Side-chain substitutions in a minibinder against a Pam3 gp18 domain protein

The target was a Hyphomicrobiales protein containing a cyanophage baseplate Pam3 plug gp18 domain. Its site comprised an N-terminal loop, the strand following it, and nearby residues from the C-terminal region. All structures and binding effects reported here came from computational prediction rather than measurement.

Target sequence: MSSYEIPIIDVPYQRLKTFLNGVDVALSLNWNDWLGRWSLDVEIDDETRVAGLRLVPGTDLVAGFNLGIGRLVLVDWAGRGGNPGRADLPSGTFRLISMA

Starting binder, 91 residues: QTLLEAFRSRDEKAFAELEAKGVRILSVVPDPDDPNYIDVELILFHPNDPNAPGTEVEIRLPKDTTMAQFKRILLKKLAEGRGHPDALNNQ

Computed backbone of the complex, before any changes:
Amino acid sequence: MSSYEIPIIDVPYQRLKTFLNGVDVALSLNWNDWLGRWSLDVEIDDETRVAGLRLVPGTDLVAGFNLGIGRLVLVDWAGRGGNPGRADLPSGTFRLISMA
Amino acid sequence: QTLLEAFRSRDEKAFAELEAKGVRILSVVPDPDDPNYIDVELILFHPNDPNAPGTEVEIRLPKDTTMAQFKRILLKKLAEGRGHPDALNNQ
Repeated sequence: MSSYEIPIIDVPYQRLKTFLNGVDVALSLNWNDWLGRWSLDVEIDDETRVAGLRLVPGTDLVAGFNLGIGRLVLVDWAGRGGNPGRADLPSGTFRLISMA
Repeated sequence: QTLLEAFRSRDEKAFAELEAKGVRILSVVPDPDDPNYIDVELILFHPNDPNAPGTEVEIRLPKDTTMAQFKRILLKKLAEGRGHPDALNNQ
């Protein structure tokens, strides 16, 4: 079984290009100061397929969109509970995992 | 020294530690829509495995970000061994 941690840099906005389940994708991670939460956009072939997904732990964030990119799961790595705060993704307290 | 100044002056020594740890800066330009920010393109690569794929990342930073601040953002994550997309077998 292969899974990959998506590298998240300690900045409020980042767009990273990676290869998920054989597909070239761009993932945009956005911190919303007003709402106090992280969101995710997914692009394939330079087209946004899904936008504004709230990063919450425990489920495949892209389930039901039929994107062919495998699963993306936010994992509460530290067992802290709740949802990721601004520092919780860069620190690795919560981790974004790509699985086939 | 700001990241923008270092990149514009082609100060390769300022970026040498990052390159050694698998970070290469591709572009640093002022954000045309917000003069308080710069847009940075970089690649996170595996310096000891040339066949491993890298990850291209676009980030946005305050224009006055120093090289020290920039290195702290990137090298803290790399020092924790988590700055590259890797196969994980975390049971």

The binder's third strand paired with the backbone of target Arg15 and Lys17, while its third helix lay along target Pro7 to Asp10. Each trial altered the best binder so far, called the reference, and only improvements were carried forward.

The first trial, p.Leu44Pro, replaced a second-strand leucine resting on target Pro7. The predicted interface was less stable. No reliable pose emerged, perhaps because proline, lacking an amide hydrogen, disturbed the binder's sheet.

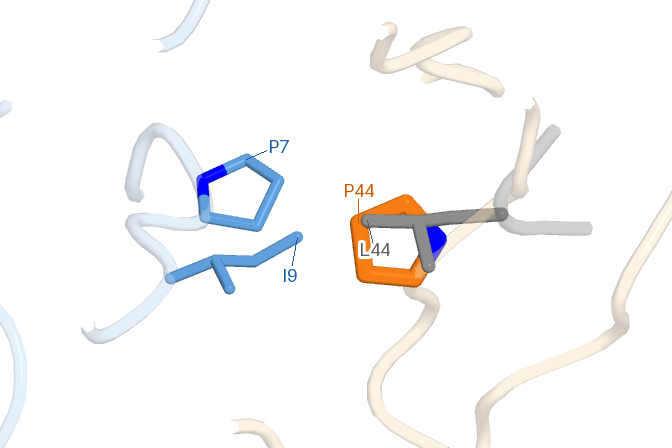
Binder p.Leu44Pro near target Pro7 and Ile9, with the old side chain gray, the new one orange and target residues blue. Only one of the repeated predictions is pictured each time, with dashes for its possible hydrogen bonds; a bond that most other predictions lack is treated as absent in the text.

The substitution p.Pro85Ile changed a loop residue that grazed target Tyr4 and Glu5. Predicted binding was flat. Isoleucine settled against Tyr4, but losses elsewhere, including the salt bridge from binder Arg82 to target Glu5, may have offset this.

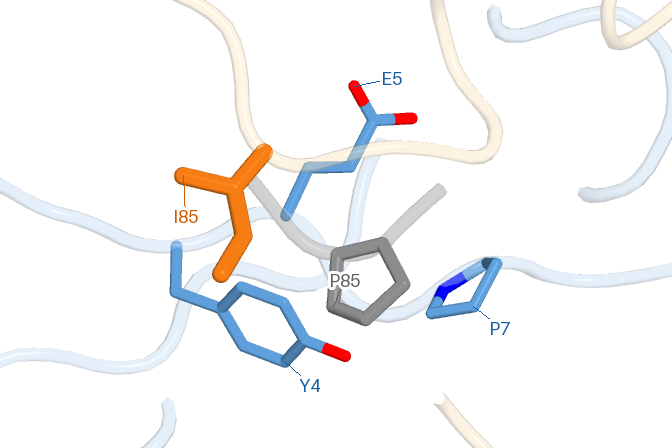
Binder p.Pro85Ile near target Tyr4, Glu5 and Pro7.

With p.Pro85Ser at the same lightly engaged position, modelled association was on par with the reference. Serine made no lasting target contact, suggesting that the proline had contributed little.

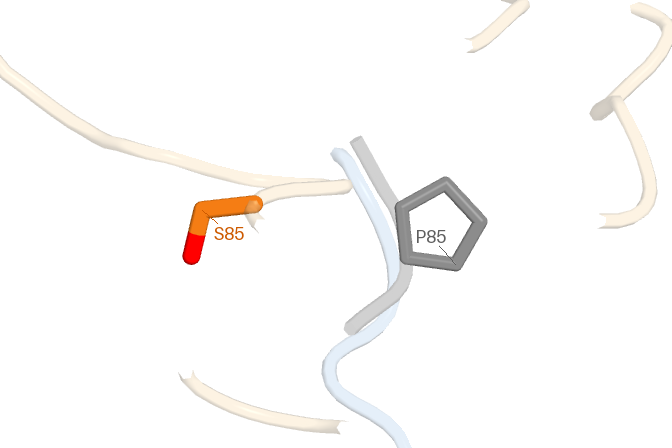
Binder p.Pro85Ser, with the old binder overlaid on the new pose and no target residue in range.

Next, p.Glu58Ser accompanied p.Asp86Tyr. The strand glutamate had formed a backbone hydrogen bond and a salt bridge with target Arg15, while the loop aspartate brushed target Tyr4. The pair was computed to be inconsequential. Serine kept the backbone bond and tyrosine remained peripheral, so the salt bridge appeared dispensable.

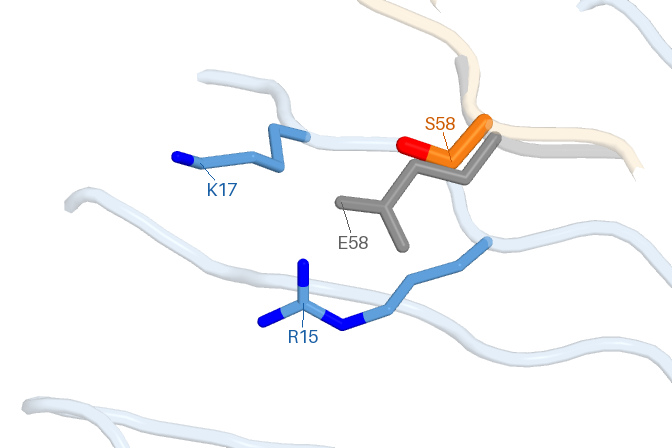
Binder p.Glu58Ser near target Arg15 and Lys17.

The trial of p.Pro85Ala returned to the proline beside target Tyr4 and Glu5. The prediction was a neutral change. Alanine's methyl group met Tyr4, apparently too small a gain to matter.

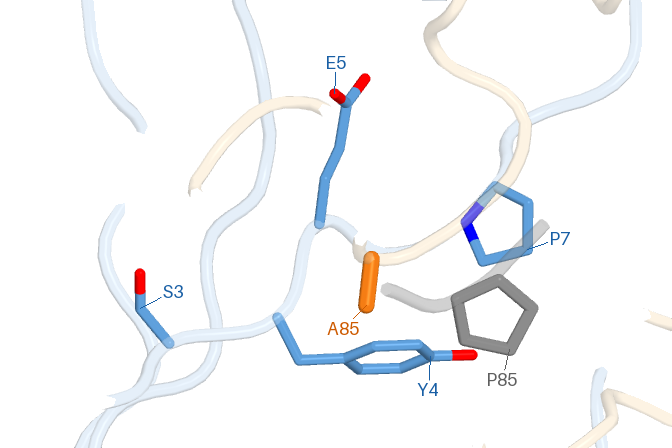
Binder p.Pro85Ala near target Ser3, Tyr4 and Glu5.

In the third strand, p.Ile59Lys replaced a side chain lying against target Val11 and Gln14. Binding was expected to be far weaker than the reference's. The binder could not be placed reliably, possibly reflecting the cost of burying a charge at a largely nonpolar patch.

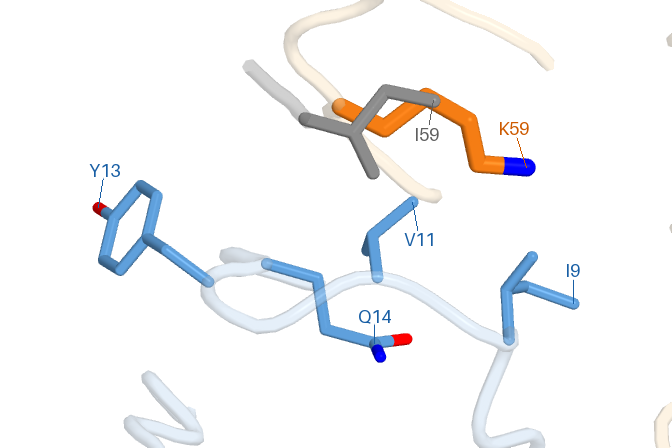
Binder p.Ile59Lys near target Ile9, Val11 and Gln14.

Another trial combined p.Glu56Phe with p.Arg82Phe. The glutamate had paired with the backbone of target Lys17, and the loop arginine had bridged to target Glu5 while touching the like-charged target Arg95. The modelled interface was about as stable as before. Binder Phe56 kept the pairing and leaned on Lys17, and binder Phe82 met target Pro7, plausibly trading polar contacts for nonpolar ones of similar worth.

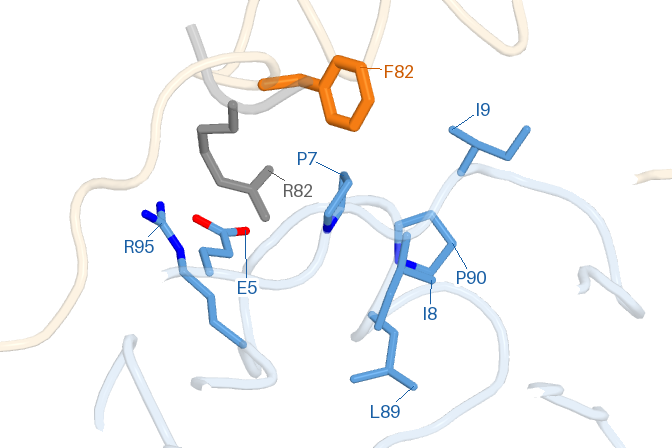
Binder p.Arg82Phe near target Glu5, Pro7 and Arg95.

The substitution p.Ile59Val shortened the side chain facing target Val11 and Gln14. Predicted binding went down. Valine retained both neighbors and reached target Ile9, which binder Val57 released. The smaller residue probably filled this space less well.

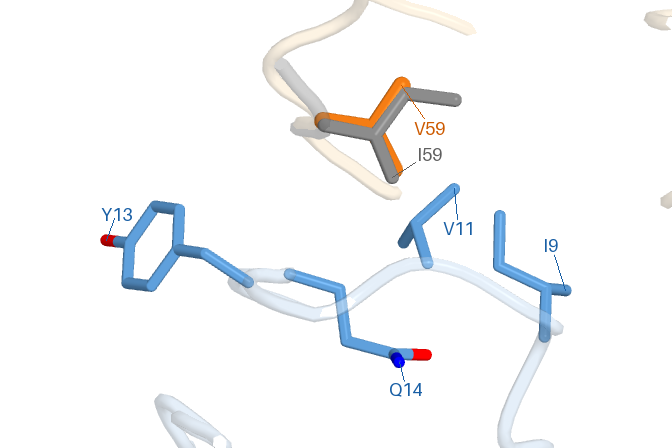
Binder p.Ile59Val near target Ile9, Val11 and Gln14.

The pair p.Lys76Pro and p.Arg82Tyr changed a third-helix lysine with no persistent target contact and the arginine beside target Glu5 and Arg95. Modelled association was favored over the reference, and both were carried forward. Binder Tyr82 rested on target Pro7, while the proline stayed off the interface. The pose shifted, bringing binder Gly54 and Thr55 to target Thr18 and binder Ile59 to target Ile9, at the expense of some other contacts. Proline may have reshaped the helix, but this trial could not apportion credit.

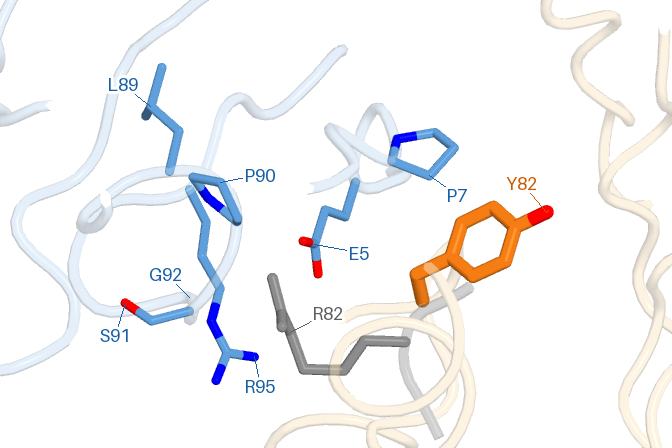
Binder p.Arg82Tyr near target Glu5, Pro7 and Arg95.

On this new reference, p.Lys77Leu was combined with p.Tyr82Phe. The helix lysine had bridged to target Glu5, touched target Ile8 and Pro90, and bonded to the backbone of target Leu89, while the tyrosine lay on target Pro7. The computed effect was detrimental. Leucine reached target Pro7 and Ile9, but phenylalanine disengaged and the contacts with target Thr18 disappeared, losses that may have outweighed the new packing.

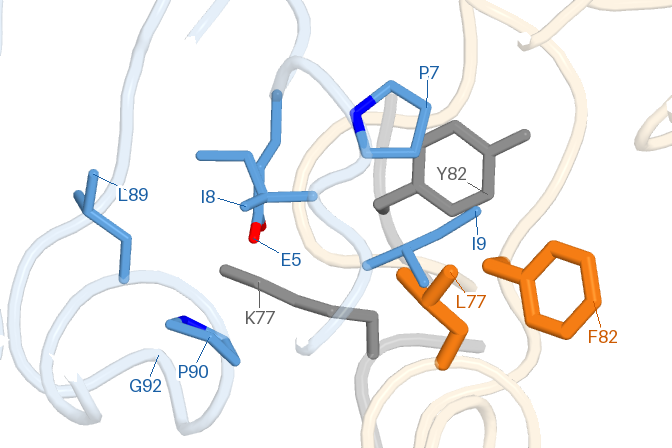
Binder p.Lys77Leu and p.Tyr82Phe near target Glu5, Pro7 and Ile9.

The loop substitutions p.Pro53Gln and p.Tyr82Val replaced residues touching target Tyr4 and Pro7, respectively. Together they amounted to a neutral change in the prediction. Glutamine kept Tyr4 and hydrogen-bonded to target Thr18 and the backbone of target Phe19, whereas valine lost hold of the target. The gain and loss may have cancelled, or both may have been small.

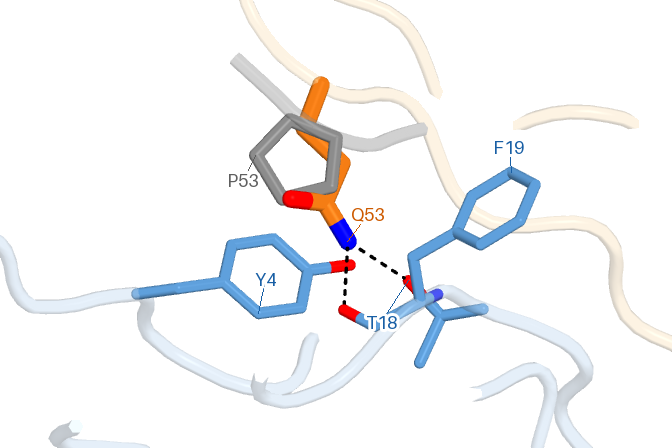
Binder p.Pro53Gln near target Tyr4, Thr18 and Phe19.

With p.Ile59Phe, an aromatic ring replaced the isoleucine that now contacted target Ile9 and Gln14. Binding was expected to be stronger, and the variant became the reference. Phenylalanine spanned both residues and target Val11 as well. Taken with the valine and lysine results, this suggested that the patch rewarded nonpolar bulk.

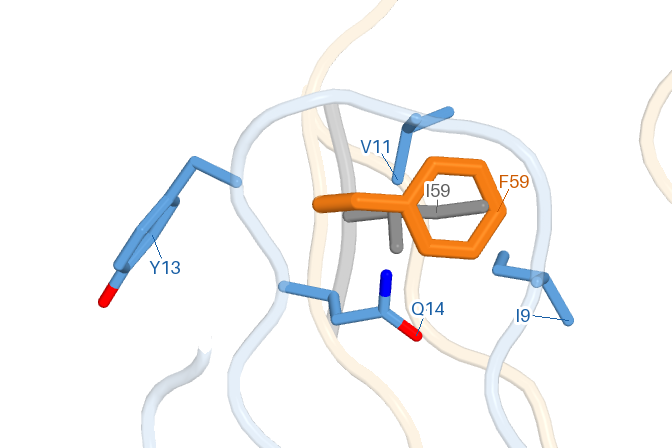
Binder p.Ile59Phe near target Ile9, Val11 and Gln14.

The next trial joined p.Glu56Asp, at the strand residue paired with and touching target Lys17, to p.Pro85Glu, at the proline against target Tyr4. The predicted interface was about as stable as the reference's. Aspartate preserved both Lys17 contacts, and binder Glu85 exchanged Tyr4 for a backbone hydrogen bond with target Ser3, apparently an even trade.

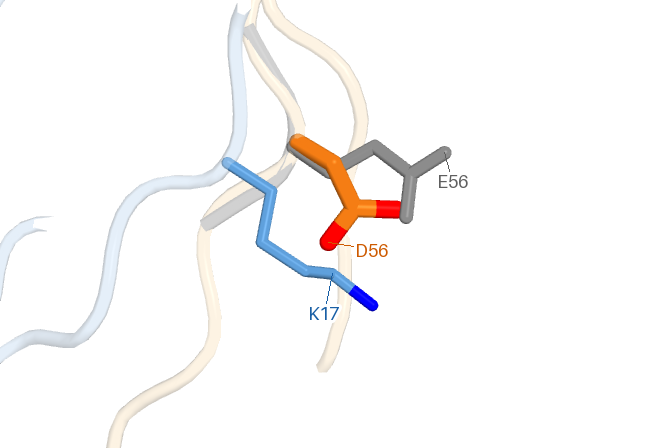
Binder p.Glu56Asp near target Lys17.

The same partner of target Lys17 was changed by p.Glu56Ser, alongside p.Ile73Phe. The helix isoleucine had contacted target Ile9, Asp10 and Val11, with a backbone hydrogen bond to Asp10. Predicted binding fell sharply. Serine retained only its backbone pairing, and phenylalanine kept its neighbors but lost the hydrogen bond. Binder Leu74 also left target Ile9, and binder Lys77 left target Pro7 and Ile8. The ring may have wedged the helix away from the loop, although neither substitution was tested alone.

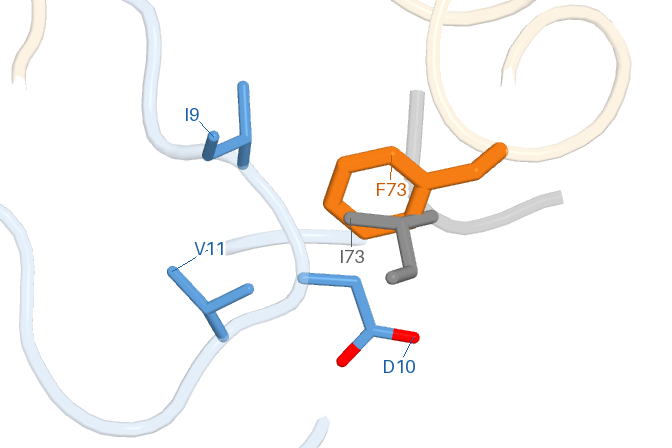
Binder p.Ile73Phe near target Ile9, Asp10 and Val11.

The substitution p.Tyr82Arg restored arginine in place of the tyrosine on target Pro7. Modelled association was on par with the reference. The salt bridge to target Glu5 returned, perhaps offset by repulsion from target Arg95. Tyrosine thus seemed unnecessary for sustaining the gain it had shared with binder Pro76.

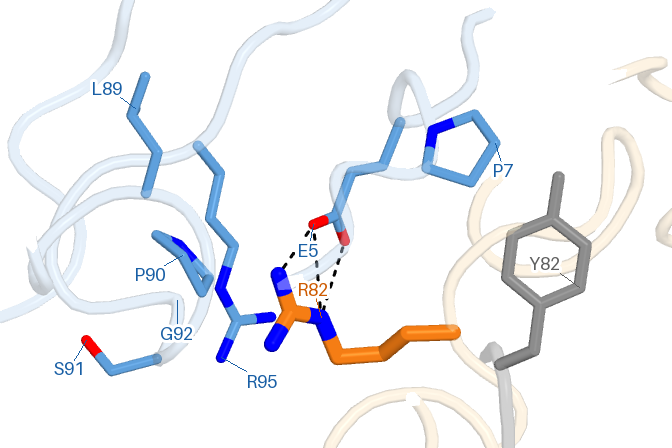
Binder p.Tyr82Arg near target Glu5, Pro7 and Arg95.

The pair p.Lys77Tyr and p.Pro85Tyr replaced the lysine that bridged to target Glu5 and touched target Pro7 and Ile8, and the proline on target Tyr4. The computed verdict was unfavorable. Binder Tyr77 lay along target Pro7 to Ile9 and hydrogen-bonded to that loop's backbone, while binder Tyr85 kept Tyr4. However, the salt bridge vanished and binder Tyr82 lost Pro7, possibly through crowding between the rings.

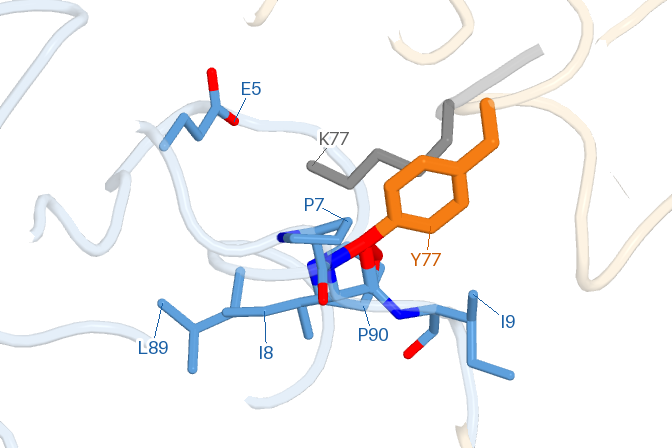
Binder p.Lys77Tyr near target Glu5, Pro7, Ile8 and Ile9.

Two loop prolines, both against target Tyr4, were changed by p.Pro53Gln and p.Pro85Ser. The predicted result was neutral. Glutamine again bonded to target Thr18 and Phe19, while serine only skimmed target Ser3 and Tyr4. The new hydrogen bonds may have done little more than replace bonds to water.

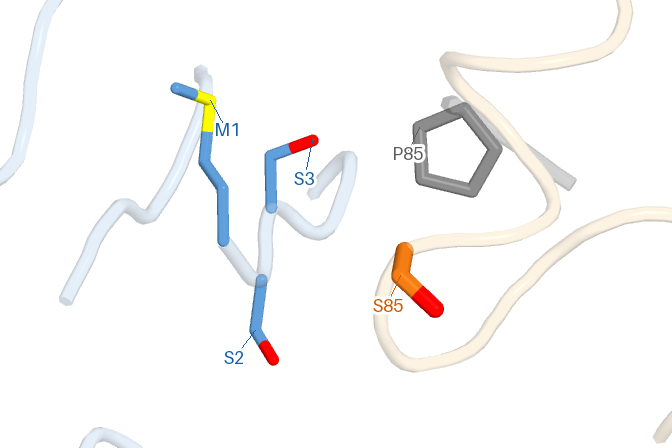
Binder p.Pro85Ser near target Met1, Ser2 and Ser3, with the old binder overlaid on the new pose.

Then p.Gly54Asn was combined with p.Tyr82Arg. The loop glycine had bonded through its backbone to target Thr18, and the tyrosine had rested on target Pro7. Binding was expected to be stronger, and both entered the reference. Asparagine kept the backbone bond, binder Thr55 gained a hydrogen bond to Thr18, and arginine bridged to target Glu5. Since arginine alone had been neutral in the same background, asparagine probably contributed, perhaps by settling the loop, either independently or together with arginine.

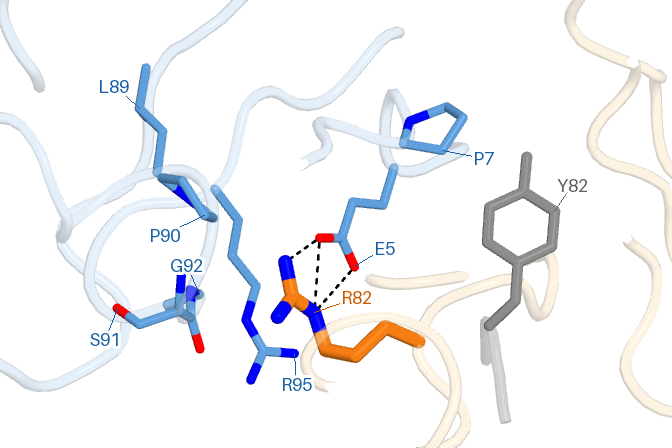
Binder p.Tyr82Arg near target Glu5, Pro90 and Arg95.

The substitution p.Lys77Ala truncated the helix lysine that bridged to target Glu5 and touched target Pro7 and Ile8. The modelled interface was more stable, and the substitution was kept. Alanine only brushed target Ile8, Ile9 and Pro90, so its contacts did not explain the gain. With binder Arg82 already engaging Glu5, removing a second long, positive side chain may have eased crowding or repulsion.

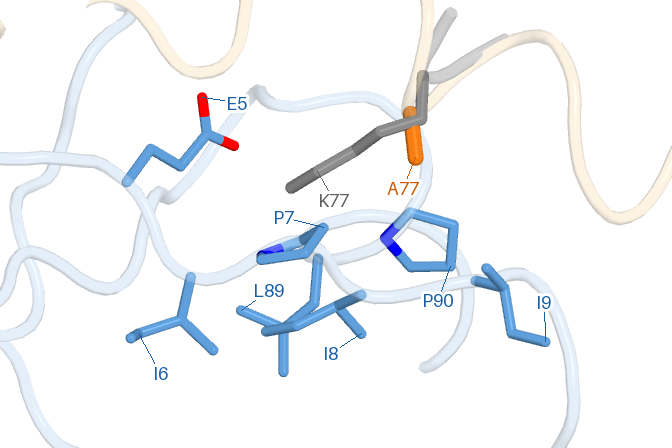
Binder p.Lys77Ala near target Glu5, Ile8, Ile9 and Pro90.

This variant was the best overall, with a confidently modelled interface and predicted binding far better than that of the start. It carried p.Gly54Asn, p.Ile59Phe, p.Lys76Pro and p.Lys77Ala, with position 82 back at arginine.

Final binder: QTLLEAFRSRDEKAFAELEAKGVRILSVVPDPDDPNYIDVELILFHPNDPNAPNTEVEFRLPKDTTMAQFKRILLPALAEGRGHPDALNNQ

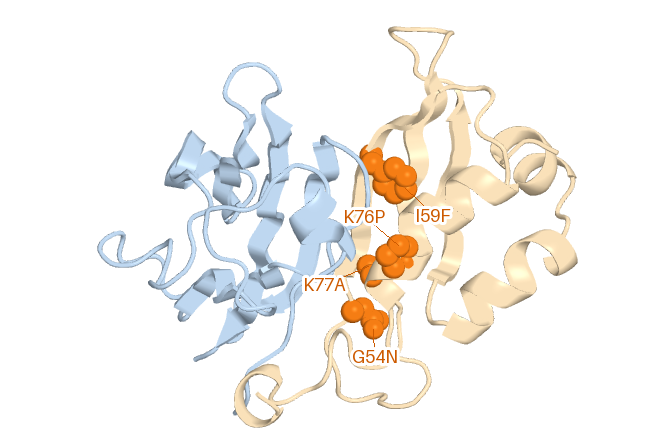
The final complex, with the target pale blue, the binder pale orange and side chains differing from the start as orange spheres.

Overall, the predictions favored a binder that paired with the target's strand and covered the nonpolar residues of the preceding loop. Binder positions 56 and 58 supplied backbone bonds to target Lys17 and Arg15 that survived every side chain tried there, and binder Asn54 and Thr55 extended the interface to target Thr18. Around target Ile9 and Val11, the preferred binder arrangement was a large hydrophobic residue, Phe59, beside the aliphatic Ile73 and Leu74, with Leu44 covering target Pro7. A small residue suited binder position 77 when Pro76 was present and Arg82 supplied the charge for target Glu5, whereas binder positions 53 and 85 offered little to gain. The predictions disfavored proline at binder position 44 and lysine or a smaller side chain at 59. On the less certain evidence of paired substitutions, they also argued against an aromatic ring at 73 and bulky replacements at 77.